Side-chain changes in a minibinder for the UPF0147 protein PYRAB16980

A leucine at the start of a helix stood out on the target, the UPF0147 protein PYRAB16980, because side chains from three helices of a 93-residue minibinder gathered around it. All structures and outcomes here came from a structure prediction model and its scoring of the interface, and none was confirmed by experiment.

Target sequence: MSDVEERINQIIQVLREQVVQDTAVPRNIRRAAEQAIEALMNKEKEPAVRAADAIAILEEISEDPNMPLHTRTIIWEVLGALEQIK

Starting binder sequence: MSNELNERAKNIKRTHRNLVILLKLEVPGASDKTIEDFQNKNADKSMKLMQKLQEKYPPGETEEEAEKIAKKALKENAEEFKEYIEKFKEFVQ

Co-folded model of the target and the binder:
């Protein structure tokens, strides 16, 4: 597995385990994390495009007032990791 | 290779739990939603205090350990938490 695919898989793991599966996270935010995972898994596109698509999805929900603080912090970490995928 | 991003995310959740417990120790009747609303309105300070807790204390594996850590943090860092707690008490009135 390439280094970039490994980094993408690590980001997918975080989104799945820490956001999608966290029942304390509102459904709209969990759904956005699922959509970001789907964008990251789309190997028909280049890694940078997959990352950009995921960034757009996550940034759209970043202003949601119902996002728990721990989730907001985790999404910030994920966005930082995605920005490094070129 | 380990997933360091995932480990950081887990520690964020545990440290957040400690901060939530800290606020509940000060206002025992506060709901999780009220705490969430307060923290989001004070996001910058909340994140800085989470970082302080993360740097100075182990995350606590159980709720009992987390409660002991929260009490210790309040006692050892009273001045740093004072304004945050006062704002929280005003918010829940």
């Amino acid at each position: 597995m390439s280094d970039v695919e490994e980094r993408i898989n690590q980001i997918i793991q975080v989104l799945r385990e820490q956001v999608v599966q966290d029942t304390a996270v509102p459904r709209n935010i969990r759904r956005a994390a699922e959509q970001a995972i789907e964008a990251l898994m789309n190997k028909e596109k280049e890694p940078a495009v997959r990352a950009a698509d995921a960034i757009a999805i996550l940034e759209e929900i970043s202003e949601d007032p119902n996002m728990p603080l721990h989730t907001r912090t985790i999404i910030w970490e994920v966005l930082g990791a995605l920005e490094q995928i070129k | 290779m380990s997933n360091e991003l995932n480990e950081r995310a887990k520690n964020i959740k545990r440290t957040h739990r400690n901060l939530v417990i800290l606020l509940k120790l000060e206002v025992p009747g506060a709901s999780d939603k009220t705490i969430e609303d307060f923290q989001n309105k004070n996001a910058d300070k909340s994140m800085k205090l989470m970082q302080k807790l993360q740097e100075k204390y182990p995350p606590g594996e159980t709720e009992e350990e987390a409660e002991k850590i929260a009490k210790k943090a309040l006692k050892e860092n009273a001045e740093e938490f004072k304004e945050y707690i006062e704002k929280f008490k005003e918010f829940v009135q």

That leucine, Leu69, lay against the binder's His16, Gln39, Ser46, Met47 and Met50. The binder's first helix also ran across target Val14, Gln18, His70 and Ile74, with its Arg8 and Lys13 forming salt bridges to target Glu77 and Asp22. Each design was made from the best design so far and compared with it.

The first design changed Met50 to Leu in the binder's third helix, and the score was essentially unchanged. Methionine had rested against target Leu69, while leucine touched both Leu69 and Thr73. The added contact brought no clear advantage, and the starting design was retained.

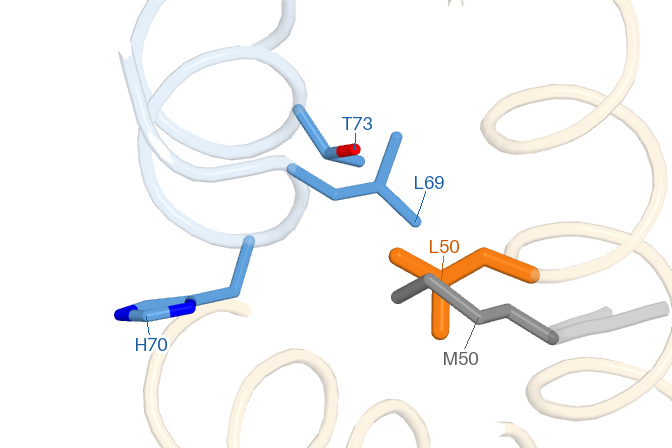
Binder Met50 to Leu beside target Leu69, His70 and Thr73, with the old side chain in gray, the new one in orange and target residues in blue. Dashes in these pictures mark polar contacts in a single prediction; a bond that most other predictions lack is treated as absent in the text.

Pairing Asn6 to Lys, in the binder's first helix, with Met50 to Leu gave a predicted loss. Asn6 had packed against target Val14 and hydrogen-bonded to Glu17 and Gln18. The model could not place this variant reliably, so its new contacts could not be read.

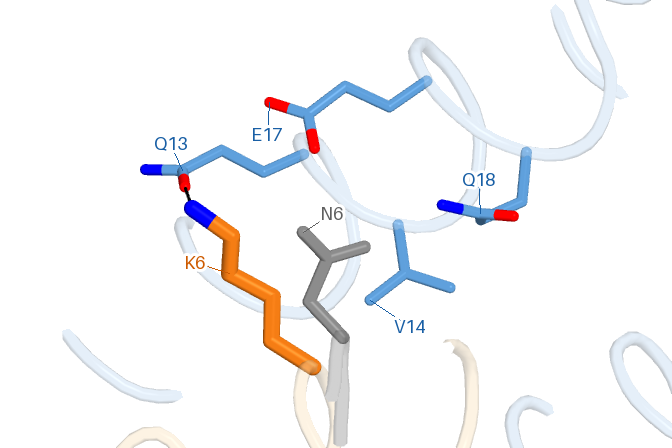
Binder Asn6 to Lys near target Gln13, Val14, Glu17 and Gln18.

Asn6 to Lys alone was also inferior by the score. Lysine traded the asparagine's contacts for a hydrogen bond to target Gln13, and binder Ser2 and Asn3 lost their hydrogen bonds to the target. A positive charge near target Glu17 might look attractive, but no salt bridge formed, perhaps because lysine was too long for the space.

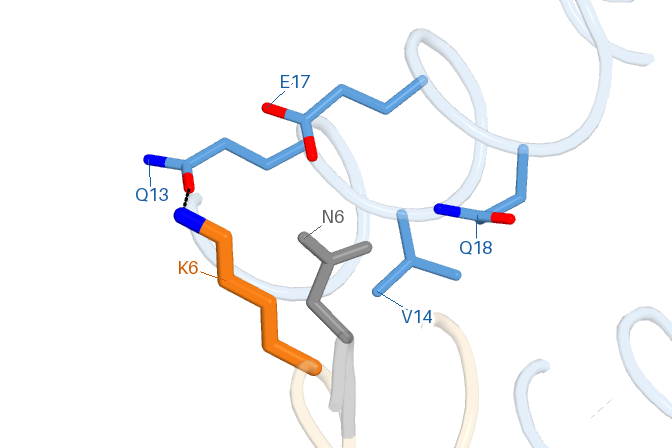
Binder Asn6 to Lys as a single change, with target Gln13, Val14, Glu17 and Gln18.

With Met1 to Ser at the binder's tip and Ala43 to Ile in its third helix, the modelled interface improved. Met1 had only grazed target Glu6 and Gln10, and serine made no lasting contact. Isoleucine reached target Arg72, whereas alanine had had no steady partner. The larger hydrophobic side chain plausibly filled a gap, although neither change was tested alone. Both were carried forward.

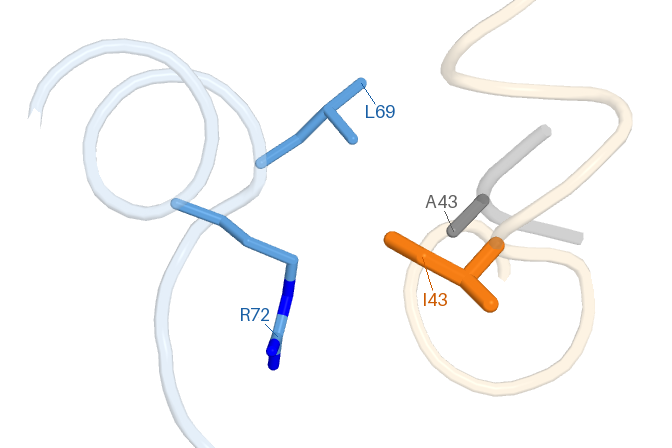
Binder Ala43 to Ile beside target Leu69 and Arg72.

Leu5 to Lys in the first helix and Gln39 to Arg in the second produced a large predicted loss. Leu5 had nestled against target Ile11, Val14 and Glu77, while Gln39 had brushed Leu69. Neither replacement held a contact, and the binder adopted a different pose. Putting charges against largely hydrophobic surfaces probably disfavored the original arrangement.

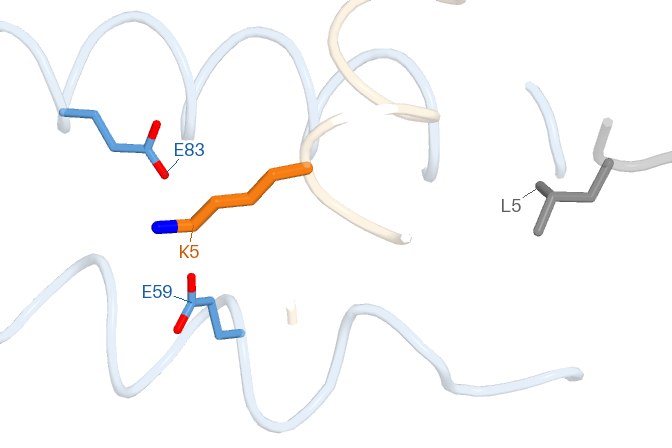
Binder Leu5 to Lys, with the old binder laid onto the new pose and target Glu59 and Glu83 drawn.

A design carrying Asn6 to Gln and Arg14 to Tyr, both in the first helix, was expected to be a much weaker binder. Glutamine still touched target Val14 but lacked the hydrogen bonds to Glu17 and Gln18, and binder Lys13 lost its hold on target Gln18 and Asp22. Binder position 14 had no steady contact in either form, so the extra length of glutamine was the likelier cause.

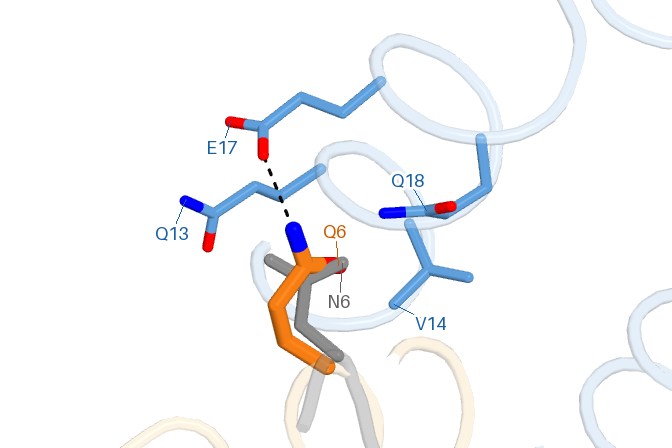
Binder Asn6 to Gln among target Gln13, Val14, Glu17 and Gln18.

When Asn3 to Gly in the opening loop accompanied Lys10 to Thr in the first helix, the modelled interface deteriorated sharply. Asn3 had hydrogen-bonded to the target's Gln10 backbone and to Gln13. Glycine did neither, and the bond from binder Ser2 to target Gln10 also vanished. Threonine gained a hydrogen bond to target Gln18, which lysine had hardly reached, but this apparently could not offset a looser loop.

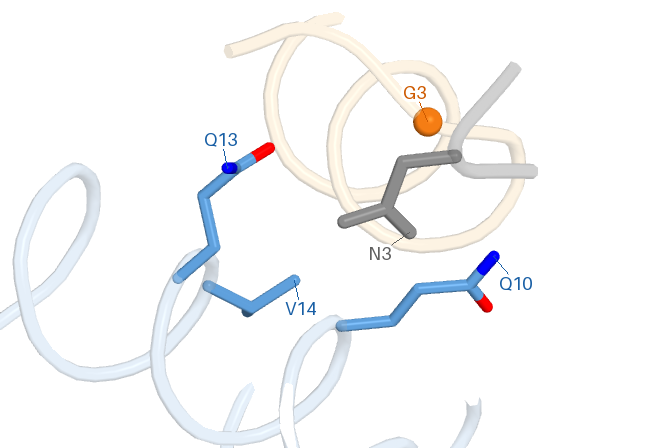
Binder Asn3 to Gly near target Gln10, Gln13 and Val14.

Ser1 to Met, combined with Ala9 to Val in the first helix, was far inferior by the score. Position 1 stayed free of steady contacts. Valine kept alanine's packing against target Gln18 and Ile74 and added Val14, but binder Ser2 and Asn3 lost their original hydrogen bonds, with Asn3 forming a different one to target Gln10. The branched side chain may have wedged the helices apart.

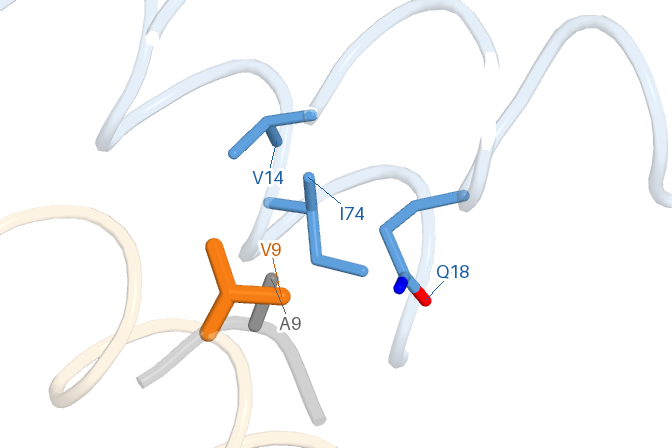
Binder Ala9 to Val facing target Val14, Gln18 and Ile74.

Changing Ile12 to Pro in the first helix and Asn40 to Tyr in the second brought a large predicted loss. Ile12 had covered target His70, Thr73 and Ile74, and Asn40 had hydrogen-bonded to the backbone of target Pro65 and Met67. No trustworthy pose emerged. Proline tends to break helices and tyrosine is much bulkier than asparagine, so either could have been responsible.

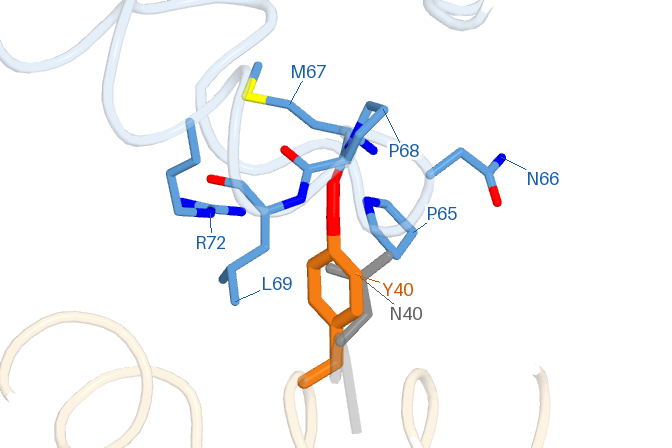
Binder Asn40 to Tyr beside the target stretch from Pro65 to Leu69, and Arg72.

Ala9 to Asp together with Ile12 to Ser was expected to weaken binding greatly. Both original side chains had leaned on target Ile74, and the variant's placement was uncertain. A charge and a small hydroxyl group were presumably poor substitutes for nonpolar surface in the middle of the interface.

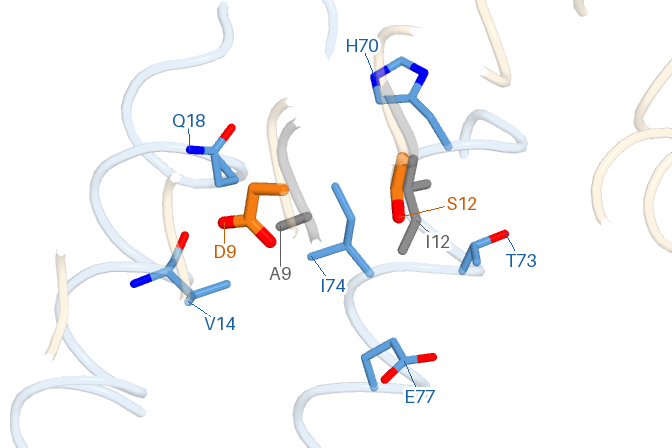
Binder Ile12 to Ser and Ala9 to Asp, laid onto the earlier design's pose, with target Val14, Gln18, His70, Thr73, Ile74 and Glu77.

Met47 to Ala in the third helix and Glu90 to Lys in the fourth left the score about level. In the best design so far, Met47 lay against target Trp76, and alanine preserved that contact despite its size. Position 90 engaged the target in neither form. The pair was not kept.

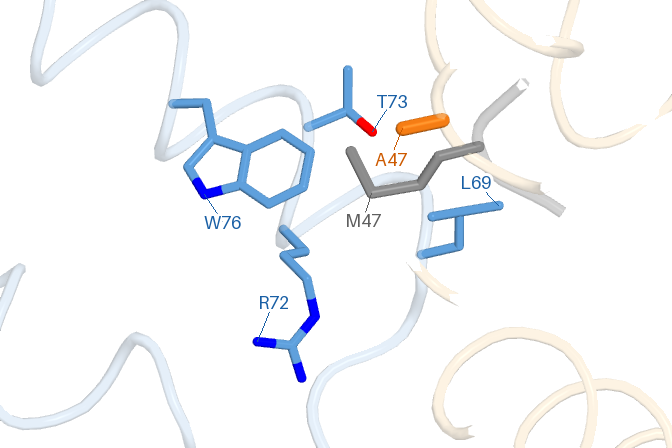
Binder Met47 to Ala near target Leu69, Arg72, Thr73 and Trp76.

The single change Asn6 to Ser made the modelled interface deteriorate severely. Serine only skimmed target Gln13 and Val14 and made no hydrogen bond to Glu17 or Gln18. Although polar like asparagine, it seemed too short either to fill the space or to reach those partners.

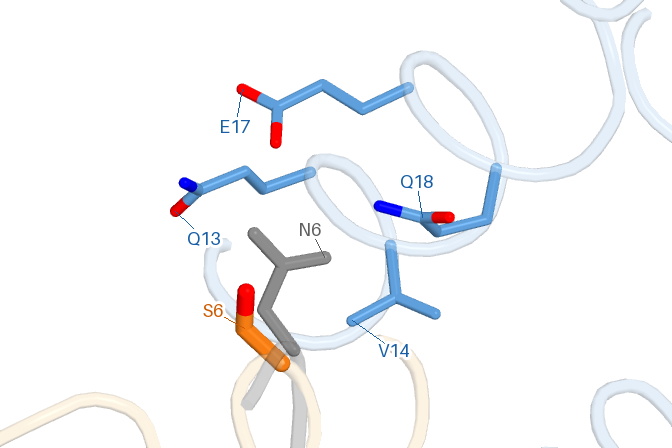
Binder Asn6 to Ser opposite target Gln13, Val14, Glu17 and Gln18.

Leu5 to Glu with Asn6 to Ser was likewise far inferior by the score. The model gave no dependable pose in which to trace contacts. The serine had already been costly alone, so the share due to glutamate was unknown, though an acid would probably sit badly where leucine had met target Ile11, Val14 and the acidic Glu77.

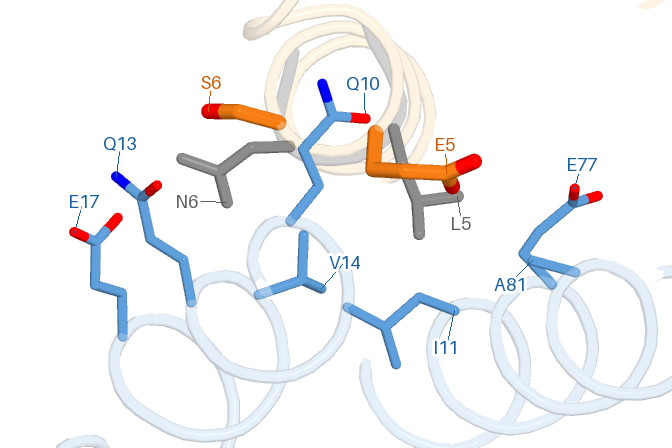
Binder Leu5 to Glu and Asn6 to Ser, with target residues including Ile11, Val14, Glu17 and Glu77.

Asn6 to Leu and Asn40 to Ser together gave neither a predicted gain nor a loss. Leucine packed against target Gln13, Val14 and Gln18 without asparagine's hydrogen bonds. Because the two side chains are similar in size and branching, this suggested that fit mattered more than polarity at position 6. Ser40 kept the bond to the backbone of target Pro65 but not Met67. Neither change was adopted.

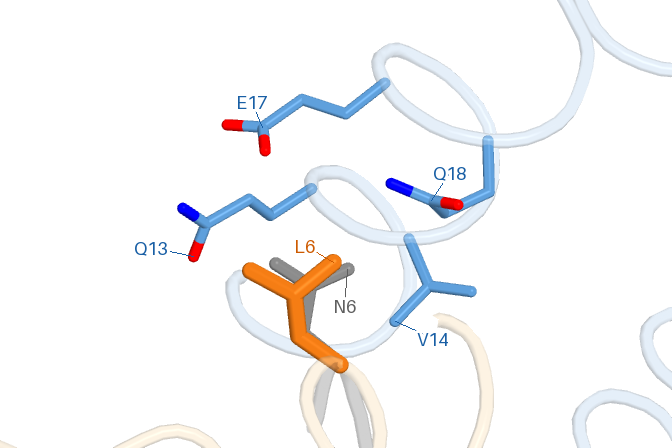
Binder Asn6 to Leu among target Gln13, Val14, Glu17 and Gln18.

Met47 to Ala with Gln54 to Met, both in the third helix, yielded a predicted gain. Alanine again touched target Trp76, and binder Ile43 now reached that ring too. Binder Arg8 also took over from Leu5 in packing against target Glu77. Position 54 had no steady target contact before or after, yet the earlier pair containing Ala47 had been neutral, so Met54 may have helped indirectly. Both changes entered the best design so far.

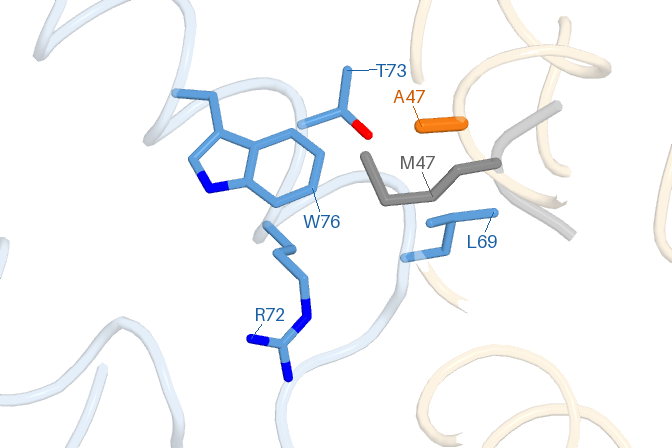
Binder Met47 to Ala alongside target Leu69, Arg72, Thr73 and Trp76.

A design with Lys33 to Thr and Gln39 to His, both in the second helix, was expected to be a weaker binder. Histidine lay against target Leu69 as glutamine had, but threonine dropped lysine's hydrogen bond to target Asn66. Binder His16 also lost its bond to target His70. These losses may have outweighed a new bond from binder Glu36 to the backbone of target Leu69.

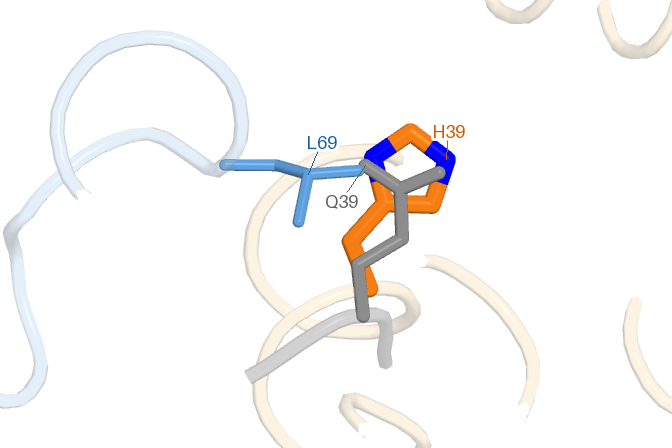
Binder Gln39 to His next to target Leu69.

Met50 to Leu, applied to the best design so far, was superior by the score and was kept. Both side chains touched target Leu69 and Thr73, so the contacts did not explain the gain. The same change had been neutral in the starting design, which suggested that the less flexible leucine paid off only once its neighbors in the third helix had changed.

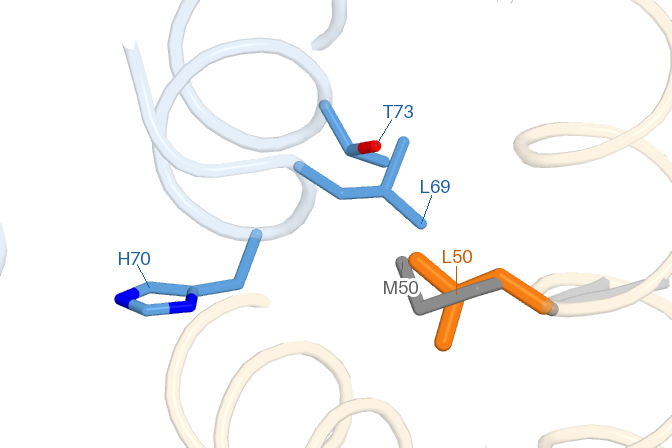
Binder Met50 to Leu facing target Leu69, His70 and Thr73.

Gln39 to Glu in the second helix and Lys56 to Tyr in the third made no appreciable difference to the score. Glutamate, nearly the same shape as glutamine, maintained the packing against target Leu69, and position 56 found no steady partner on the target either way. These changes were left out.

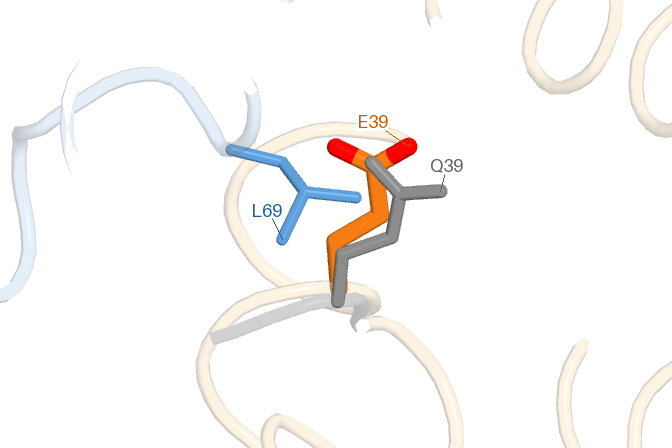
Binder Gln39 to Glu next to target Leu69.

The best design overall carried Met1 to Ser, Ala43 to Ile, Met47 to Ala, Met50 to Leu and Gln54 to Met. It was far superior to the start by the score, and its interface was predicted with confidence.

Final binder sequence: SSNELNERAKNIKRTHRNLVILLKLEVPGASDKTIEDFQNKNIDKSAKLLQKLMEKYPPGETEEEAEKIAKKALKENAEEFKEYIEKFKEFVQ

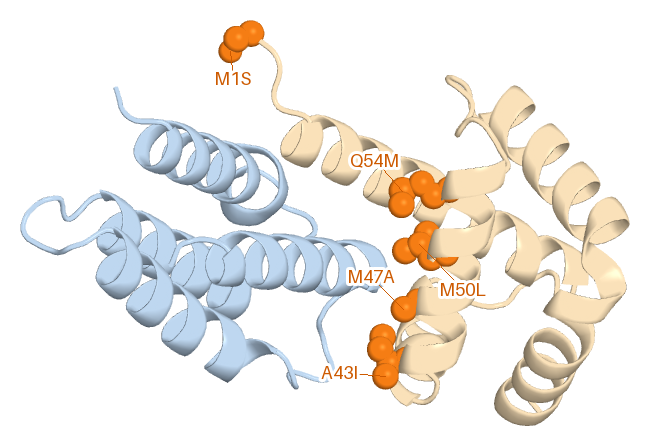
The whole final complex, with the target in pale blue, the binder in pale orange and side chains that differ from the start as orange spheres.

Along the binder's first helix, the predictions favored a close-fitting nonpolar face: Leu5 against target Ile11 and Val14, a small Ala9 against Gln18 and Ile74, and Ile12 across His70, Thr73 and Ile74. Binder position 6 appeared to need the size and shape of asparagine, with leucine tolerated in the one pairing tried. Polar contacts bordered this face, with binder Ser2 and Asn3 bonded to target Gln10, and binder Arg8 and Lys13 paired with target Glu77 and Asp22.

Around target Leu69, the favored design used binder Lys33 and Asn40 to hydrogen-bond to the target loop from Pro65 to Met67. Its third helix offered hydrophobic side chains, with Ile43 on target Arg72 and Trp76, a small Ala47 on Trp76, and Leu50 on Leu69 and Thr73. Of the retained changes, only Leu50 was shown to raise the score by itself.

The predictions argued most directly against lysine or serine at binder position 6. With less certainty, because the changes came in pairs, they also disfavored glutamine there, glycine at 3, a charge at 5, bulk or charge at 9, proline or serine at 12, threonine at 33 and tyrosine at 40. Overall they favored a snug first helix with its polar border intact, supported by hydrophobic packing from the third.